The surface this binder covers on a Paramecium protein-tyrosine-phosphatase is made largely of loops, with helices alongside, and mixes hydrophobic patches with charged side chains. The binder is a helical minibinder of 68 residues. All structures and binding changes here are computational predictions, not observations.

Target: MSLFSNTNMSHVFTYNSNKLFIGNIRSPTINMRAVLSVIETPISSNTNHFHKQIPATDEVEFKLNRYFDEGADFIHNHLKYGNVLVHCYAGISRSASLVVAYLIKYHNYTTLTAIKFLQKSRPIIEPNDGFIAQLKEYENRGKTVRSYLTKESKQEKQDEIKPYHRPVKSFLSSRMKTLF

Starting binder: MKPPKTFAEYIRLMEDPQGNSELRRAYGLPQTPEEFDEVMRAFQENARHRLRTGESLAESAARLAAAQ

Backbone model:
């Protein structure tokens, strides 16, 4: 069995000492109170956690915004009591978009500050342009109250980290390198 | 199935199992859980480097090609 690595899921946020994770299709669920699957392919669930599935494709035309409140509420309501995993196939776009919606709704982030924040823990996060546009519209619905409700939380800058390069082995082809 | 030309296209092909195993291998798509994990690790490491340095995707491709 291959070495299980942190690239499958990332701890991206903490609320009430409980951890929120973004992950890919291979993310472990054993220590989760709740799992939100943001993917069209049916996901089997077991009785070890609360499970919700949003049947989403990673396409700019997909109306993910129909699910922003539902997904954000699922995350918030369970994160109060235990760990929550939000995953899709790669843990890059769909699942990240639902966590951004949660941060907008419950923690007064903007779309871009939430994405930058999440990228500190999971650098690969990159919602597609359609989802970014939908999230920007979502954040605008809440801005009418900013003048008297909140002090702005300072967005934490990305830390400078010295590069650590592990050897990359045999499978990665030269064709794959040209995609970067 | 066409060979992927962008990172986004590569990710979409990983999720969609179109094409036979020979063609998927020729395009460098992972076919085992271990290969999936290796690909995801490599993408994450490159993304970390880009965020730290400001390097573009085109610059990443040039750097990795030169390292061969």
């Amino acid at each position: 069995m291959s070495l299980f690595s942190n690239t499958n899921m990332s701890h991206v946020f903490t609320y009430n000492s409980n951890k929120l994770f973004i992950g890919n299709i291979r993310s472990p669920t054993i220590n989760m109170r709740a799992v939100l699957s943001v993917i069209e392919t049916p996901i089997s669930s077991n009785t070890n956690h609360f499970h919700k599935q949003i049947p989403a494709t990673d396409e700019v035309e997909f109306k993910l915004n129909r699910y922003f409140d539902e997904g954000a509420d699922f995350i918030h309501n369970h994160l109060k009591y235990g760990n929550v995993l939000v995953h899709c196939y790669a843990g890059i776009s769909r699942s990240a978009s639902l966590v951004v919606a949660y941060l907008i709704k419950y923690h007064n982030y903007t779309t871009l500050t939430a994405i930058k924040f999440l990228q500190k823990s999971r650098p690969i996060i990159e919602p597609n342009d359609g989802f970014i546009a939908q999230l920007k519209e979502y954040e605008n619905r809440g801005k009418t109250v900013r003048s008297y409700l909140t002090k702005e939380s300072k967005q934490e800058k990305q830390d400078e980290i010295k590069p650590y390069h592990r050897p990359v082995k045999s499978f990665l082809s030269s064709r794959m390198k040209t995609l970067f | 199935m066409k060979p992927p030309k962008t990172f986004a296209e590569y990710i979409r092909l990983m999720e969609d199992p179109q094409g036979n195993s020979e063609l998927r291998r020729a395009y460098g798509l992972p076919q085992t859980p271990e290969e999936f994990d290796e690909v995801m690790r490599a993408f994450q490491e490159n993304a970390r480097h880009r965020l730290r340095t400001g390097e573009s995707l085109a610059e990443s491709a040039a750097r990795l090609a030169a390292a061969q």

Initially, the binder's first and third helices cover target Tyr89, Ala90 and Ile92. The third also reaches target Arg26, Pro123 and Ile124, while the fourth rests on target Phe180. Each trial makes swaps in the parent sequence, the best binder so far, and is compared with it.

## Trial 1

Does E15V/F36L/A47V bind more tightly or more loosely than the parent sequence? Far more loosely, by prediction, and no reliable pose emerges. In the parent, binder Glu15 forms a salt bridge with target Arg94, Phe36 lies against target Asn24, Ile25, Arg26 and Tyr89, and Ala47 meets target Pro123 and Ile124. Losing the charge or the ring could matter, but the swaps cannot be separated.

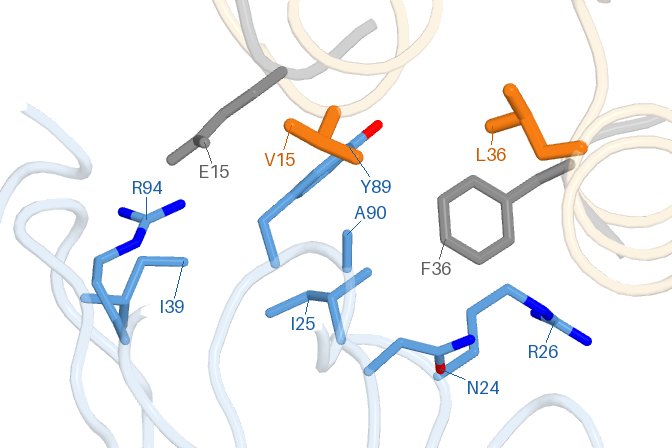
F36L and E15V laid onto the parent pose near target Arg26, Tyr89 and Arg94, with old side chains gray, new ones orange and target residues blue. Here and below, any dashes link polar atoms that lie close in one sampled model; some don't hold up in repeat predictions, and the text doesn't count them.

## Trial 2

Does the binder do better with G28E/A47Y/L51F? No, predicted binding is much worse. Binder Glu28 gains hydrogen bonds to target Ser173, and Tyr47 keeps alanine's neighbours. However, Phe51 loses leucine's contacts with target Gln119 and Pro123. Two added rings may be too bulky for this stretch of the third helix.

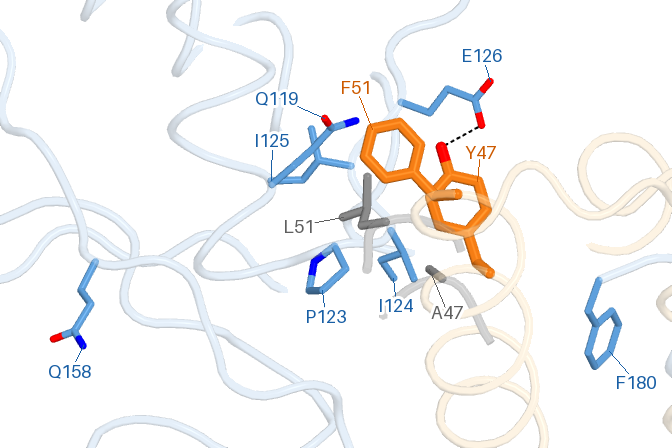
A47Y and L51F beside target Gln119, Pro123 and Ile124.

## Trial 3

Is E38K/F43M favourable or unfavourable? Unfavourable, in the model. Reversing the charge at binder position 38 removes contacts with target Phe171 and Leu172. Met43 keeps target Ile124 but loses Met176, and the pose shifts. Both swaps plausibly weaken the third helix's hold on the target's C-terminal region.

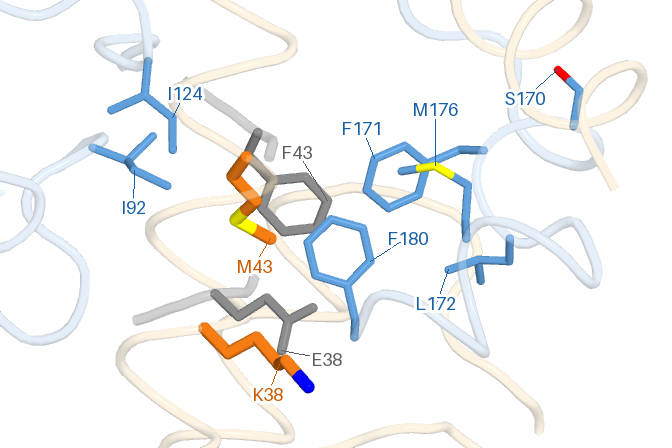
F43M and E38K near target Ile124, Phe171, Leu172 and Met176.

## Trial 4

Would A26L/F36L/L64Y count as affinity maturation? No, computed affinity falls sharply, with no dependable pose. Binder Ala26 has no lasting target contact in the parent, while Leu64 touches target Phe180. F36L now appears in two large losses, suggesting that the broad ring matters, though it is never tested alone.

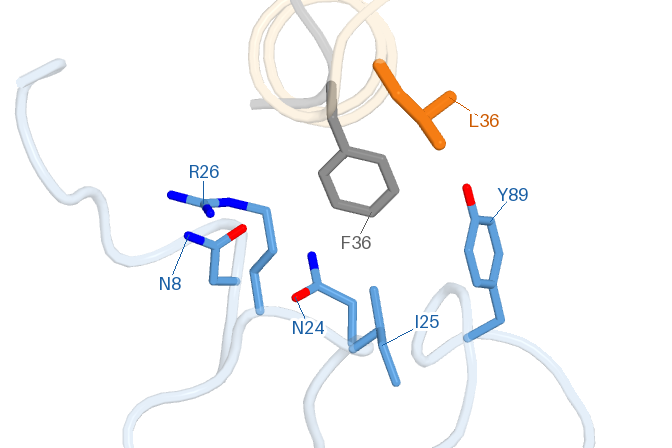
F36L laid onto the parent pose near target Asn24, Ile25, Arg26 and Tyr89.

## Trial 5

Is binding tighter or looser with F7R/P17S/Q18M? Tighter, the model predicts, and this becomes the parent sequence. Binder position 7 trades hydrophobic contact with target Ile92 for a salt bridge to Glu126. Met18 reaches target Tyr89, which glutamine did not, while Ser17 stays uninvolved. The pose shifts, and binder Arg12 pairs with target Glu59. Better charge matching and added packing may both help.

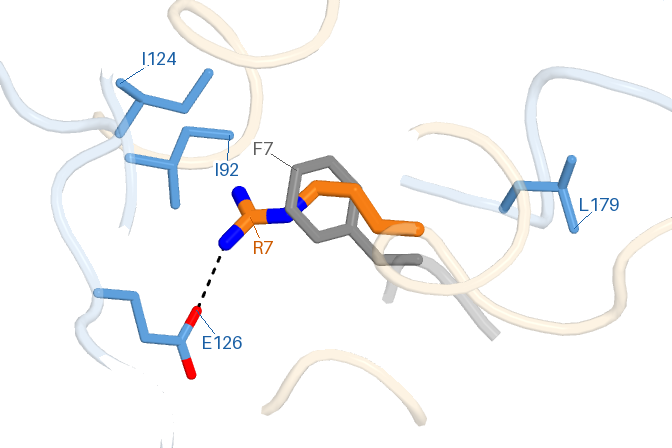
F7R near target Ile92 and Glu126.

## Trial 6

Does D16N/A65I improve binding? Yes, by prediction, and both swaps carry forward. Binder Asp16 had no stable contact, whereas Asn16 hydrogen-bonds to target Glu59 and the backbone of Asp58. A neutral amide should suit this acidic loop better than another carboxylate. Ile65 adds contact with target Thr178, and in the shifted pose binder Arg7 reaches target Leu179 and Phe180.

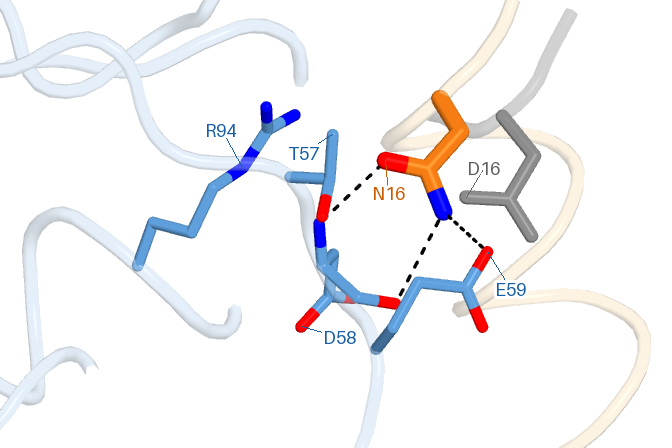
D16N near target Asp58 and Glu59, with the old binder laid onto the new pose.

## Trial 7

Is I11Y/E15S/Q44N favourable for binding? It is strongly unfavourable in the prediction. The parent's Glu15 now accepts backbone hydrogen bonds from target Tyr89, Ala90, Ile92 and Ser93 and pairs with Arg94, despite the like charge of nearby Asp58. This is the loop where such enzymes hold phosphate, so a carboxylate is a natural guest.

Binder Ser15 keeps only contact with target Tyr89 and a hydrogen bond to Arg94. Tyr11 adds a hydrogen bond to target Asp58, and Asn44 moves from target Thr7 to Ile124, apparently without compensating.

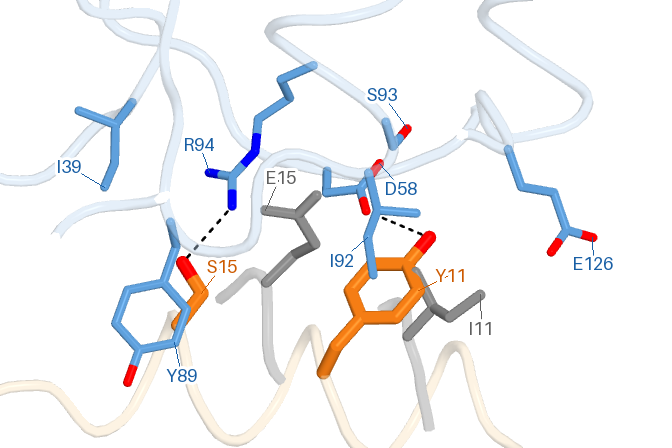
E15S and I11Y near target Asp58, Tyr89, Ile92 and Arg94.

## Trial 8

Does E15V/M40N mature affinity? No, modelled affinity drops steeply and the pose is uncertain. Valine's side chain can supply neither the charge nor the hydrogen bonds of binder Glu15. Asn40 also replaces a hydrophobic methionine that rested on target Ala90, so it may share responsibility.

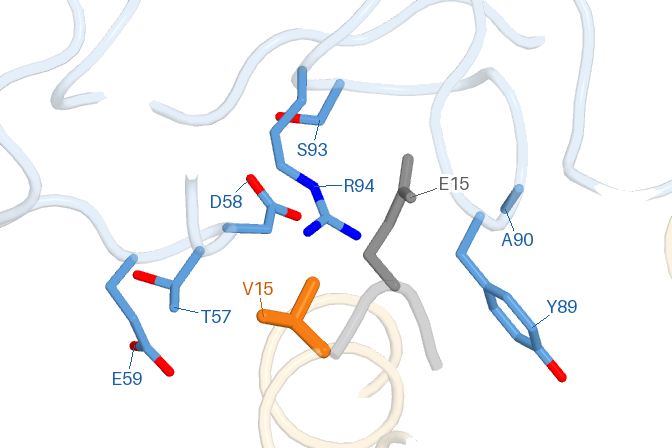
E15V laid onto the parent pose near target Tyr89, Ala90, Ser93 and Arg94.

## Trial 9

Does M18F/L29I tighten or loosen binding? It is predicted to loosen it greatly. Binder Phe18 retains methionine's contacts with target Ile25, Ile39, Thr41 and Tyr89, adding Ile43 and a backbone hydrogen bond to Thr41. Binder position 29 only grazes target Phe171, before and after. These contacts do not explain the loss.

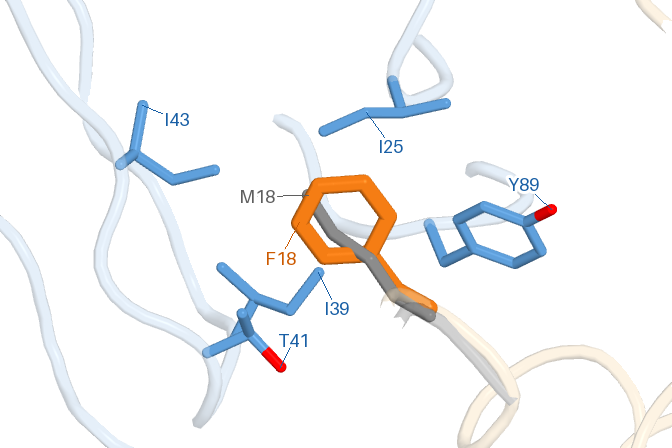
M18F among target Ile25, Ile39, Thr41, Ile43 and Tyr89.

## Trial 10

Is the binder better with T6W/M14V? No, it is computed to bind far worse. Binder Thr6 brushed target Leu179, and Met14 brushed target Tyr89, Ala90 and Ile92; neither replacement holds a contact. The pose shifts, and binder Arg7 loses target Glu126, Leu179 and Phe180. Even these lightly touching residues may help position the first helix.

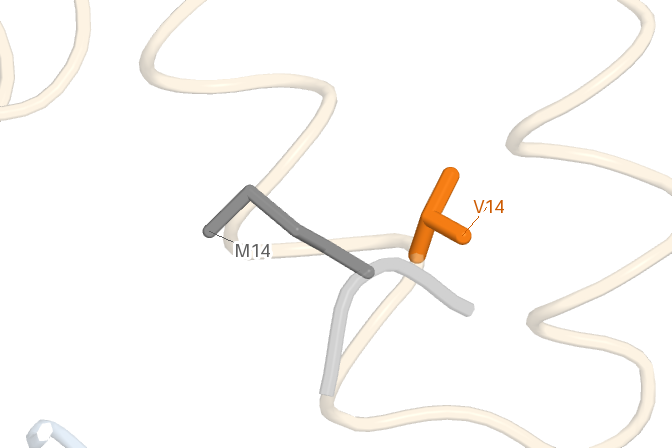
M14V, with the old binder laid onto the new pose and no target residue close enough to draw.

## Trial 11

How does E15Y/E38D affect binding? Very unfavourably, by prediction, leaving no trustworthy pose. Tyrosine is bulky and lacks the charge that binder Glu15 offers target Arg94. Binder Glu38 hydrogen-bonds to target Ser170 and the backbone of Phe171 and Leu172, which the shorter aspartate may struggle to reach. Either swap could contribute.

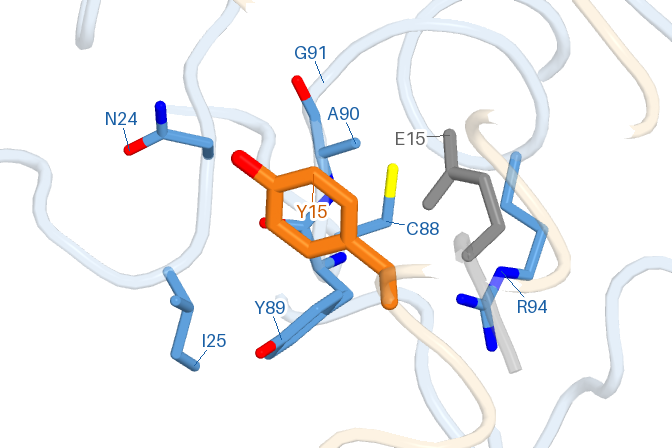
E15Y laid onto the parent pose near target Cys88, Tyr89 and Arg94.

## Trial 12

Is K2R/Y27H/Q44E an affinity-maturing change? No, predicted affinity stays about level, and the parent sequence stands. Binder positions 2 and 27 have no lasting target contact either way. Glu44 keeps target Thr7 and adds Ile124. As the pose shifts, binder Ile11 trades target Ile92 for Tyr89 and Ala90, and Arg7 loses target Leu179 and Phe180. Gains and losses may cancel.

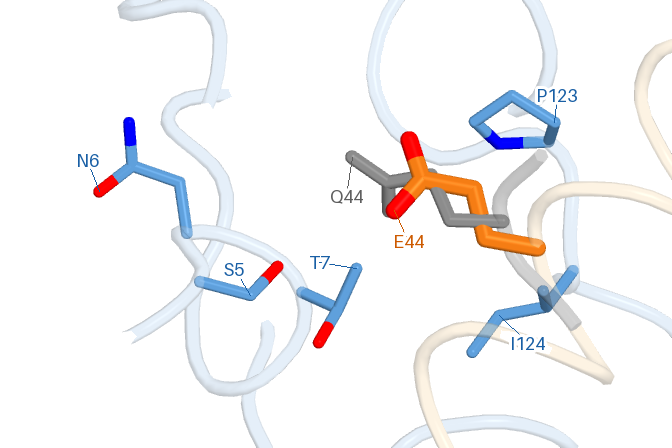
Q44E near target Thr7 and Ile124.

## Trial 13

Does M18Y/Y27H/I65Q bind more tightly or more loosely? More tightly, in the model, making it the new parent sequence. Binder Tyr18 keeps methionine's partners and adds target Ile43 and a backbone hydrogen bond to Thr41. His27 makes no stable contact, and Gln65 only skims target Thr178.

Tyr18 is a plausible contributor, but Phe18 made the same contacts in trial 9. The hydroxyl or the accompanying swaps could account for the difference.

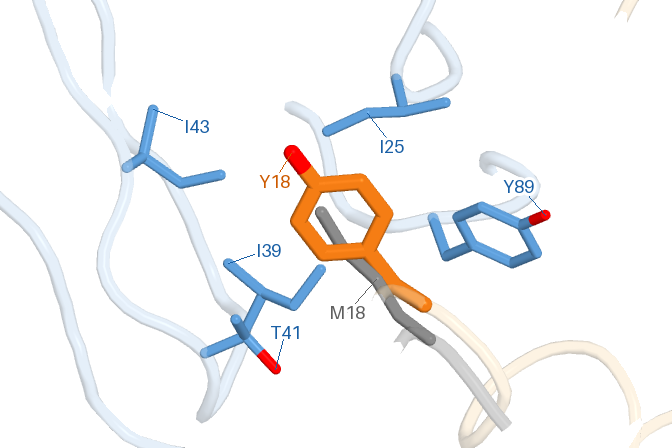
M18Y among target Ile25, Ile39, Thr41, Ile43 and Tyr89.

## Trial 14

Does N16V/D37N/R48V give better binding? No, worse binding is expected. Binder Val16 loses asparagine's hydrogen bonds to target Asp58 and Glu59. Asn37 exchanges a salt bridge with target Arg26 for hydrogen bonds to Arg26 and Asn8, while Val48 still touches target Pro123. The pose shifts, and the surrendered polar interactions are a likely cause of the decline.

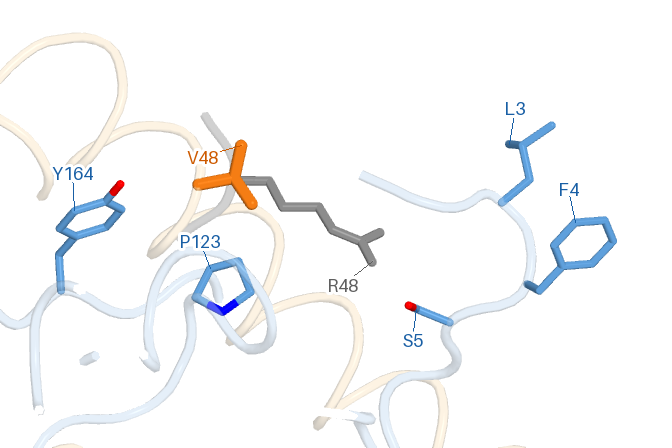
R48V near target Pro123.

## Trial 15

Is F36K/F43L/R48Q favourable or unfavourable? The prediction is unfavourable. Binder Lys36 keeps target Tyr89 but loses Asn24 and Arg26, whose positive charge may repel it. Leu43 retains target Phe180 and trades Ile92 for Ile124, while Gln48 stays on target Pro123. Removing two rings probably costs packing, though neither swap is isolated.

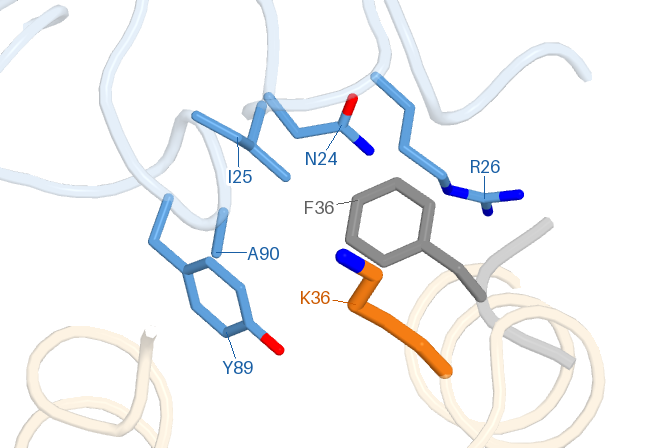
F36K near target Asn24, Arg26 and Tyr89.

## What this target wants

The best design comes from trial 13 and carries F7R/D16N/P17S/Q18Y/Y27H/A65Q. It is predicted to bind far better than the starting binder, with a confidently modelled interface.

Final binder: MKPPKTRAEYIRLMENSYGNSELRRAHGLPQTPEEFDEVMRAFQENARHRLRTGESLAESAARLQAAQ

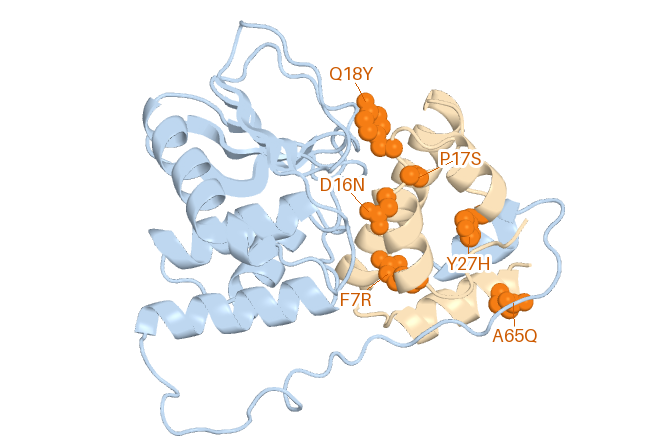
The final complex, with the target pale blue, the binder pale orange and side chains that differ from the start as orange spheres.

The predictions favour glutamate at binder position 15, set against the target's Tyr89 to Arg94 loop. Every variant replacing it fares far worse, although each carries other swaps. Around it, they favour matched polar partners: binder Arg7 for target Glu126, Arg12 for Glu59, a neutral Asn16 for Asp58 and Glu59, and Asp37 for Arg26.

For packing, they favour binder Tyr18 against target Ile25, Ile39, Ile43 and Tyr89, Phe36 against Arg26 and Tyr89, and Phe43 against Ile92 and Phe180. Binder Ile11, Met14 and Met40 supply hydrophobic cover for target Ile92, Tyr89 and Ala90.

The predictions argue against removing the charge at binder position 15, replacing the rings at 36 and 43, putting valine at 14 or 16, or adding rings at 47 and 51 together. Because the swaps come in groups, each of these preferences remains an inference.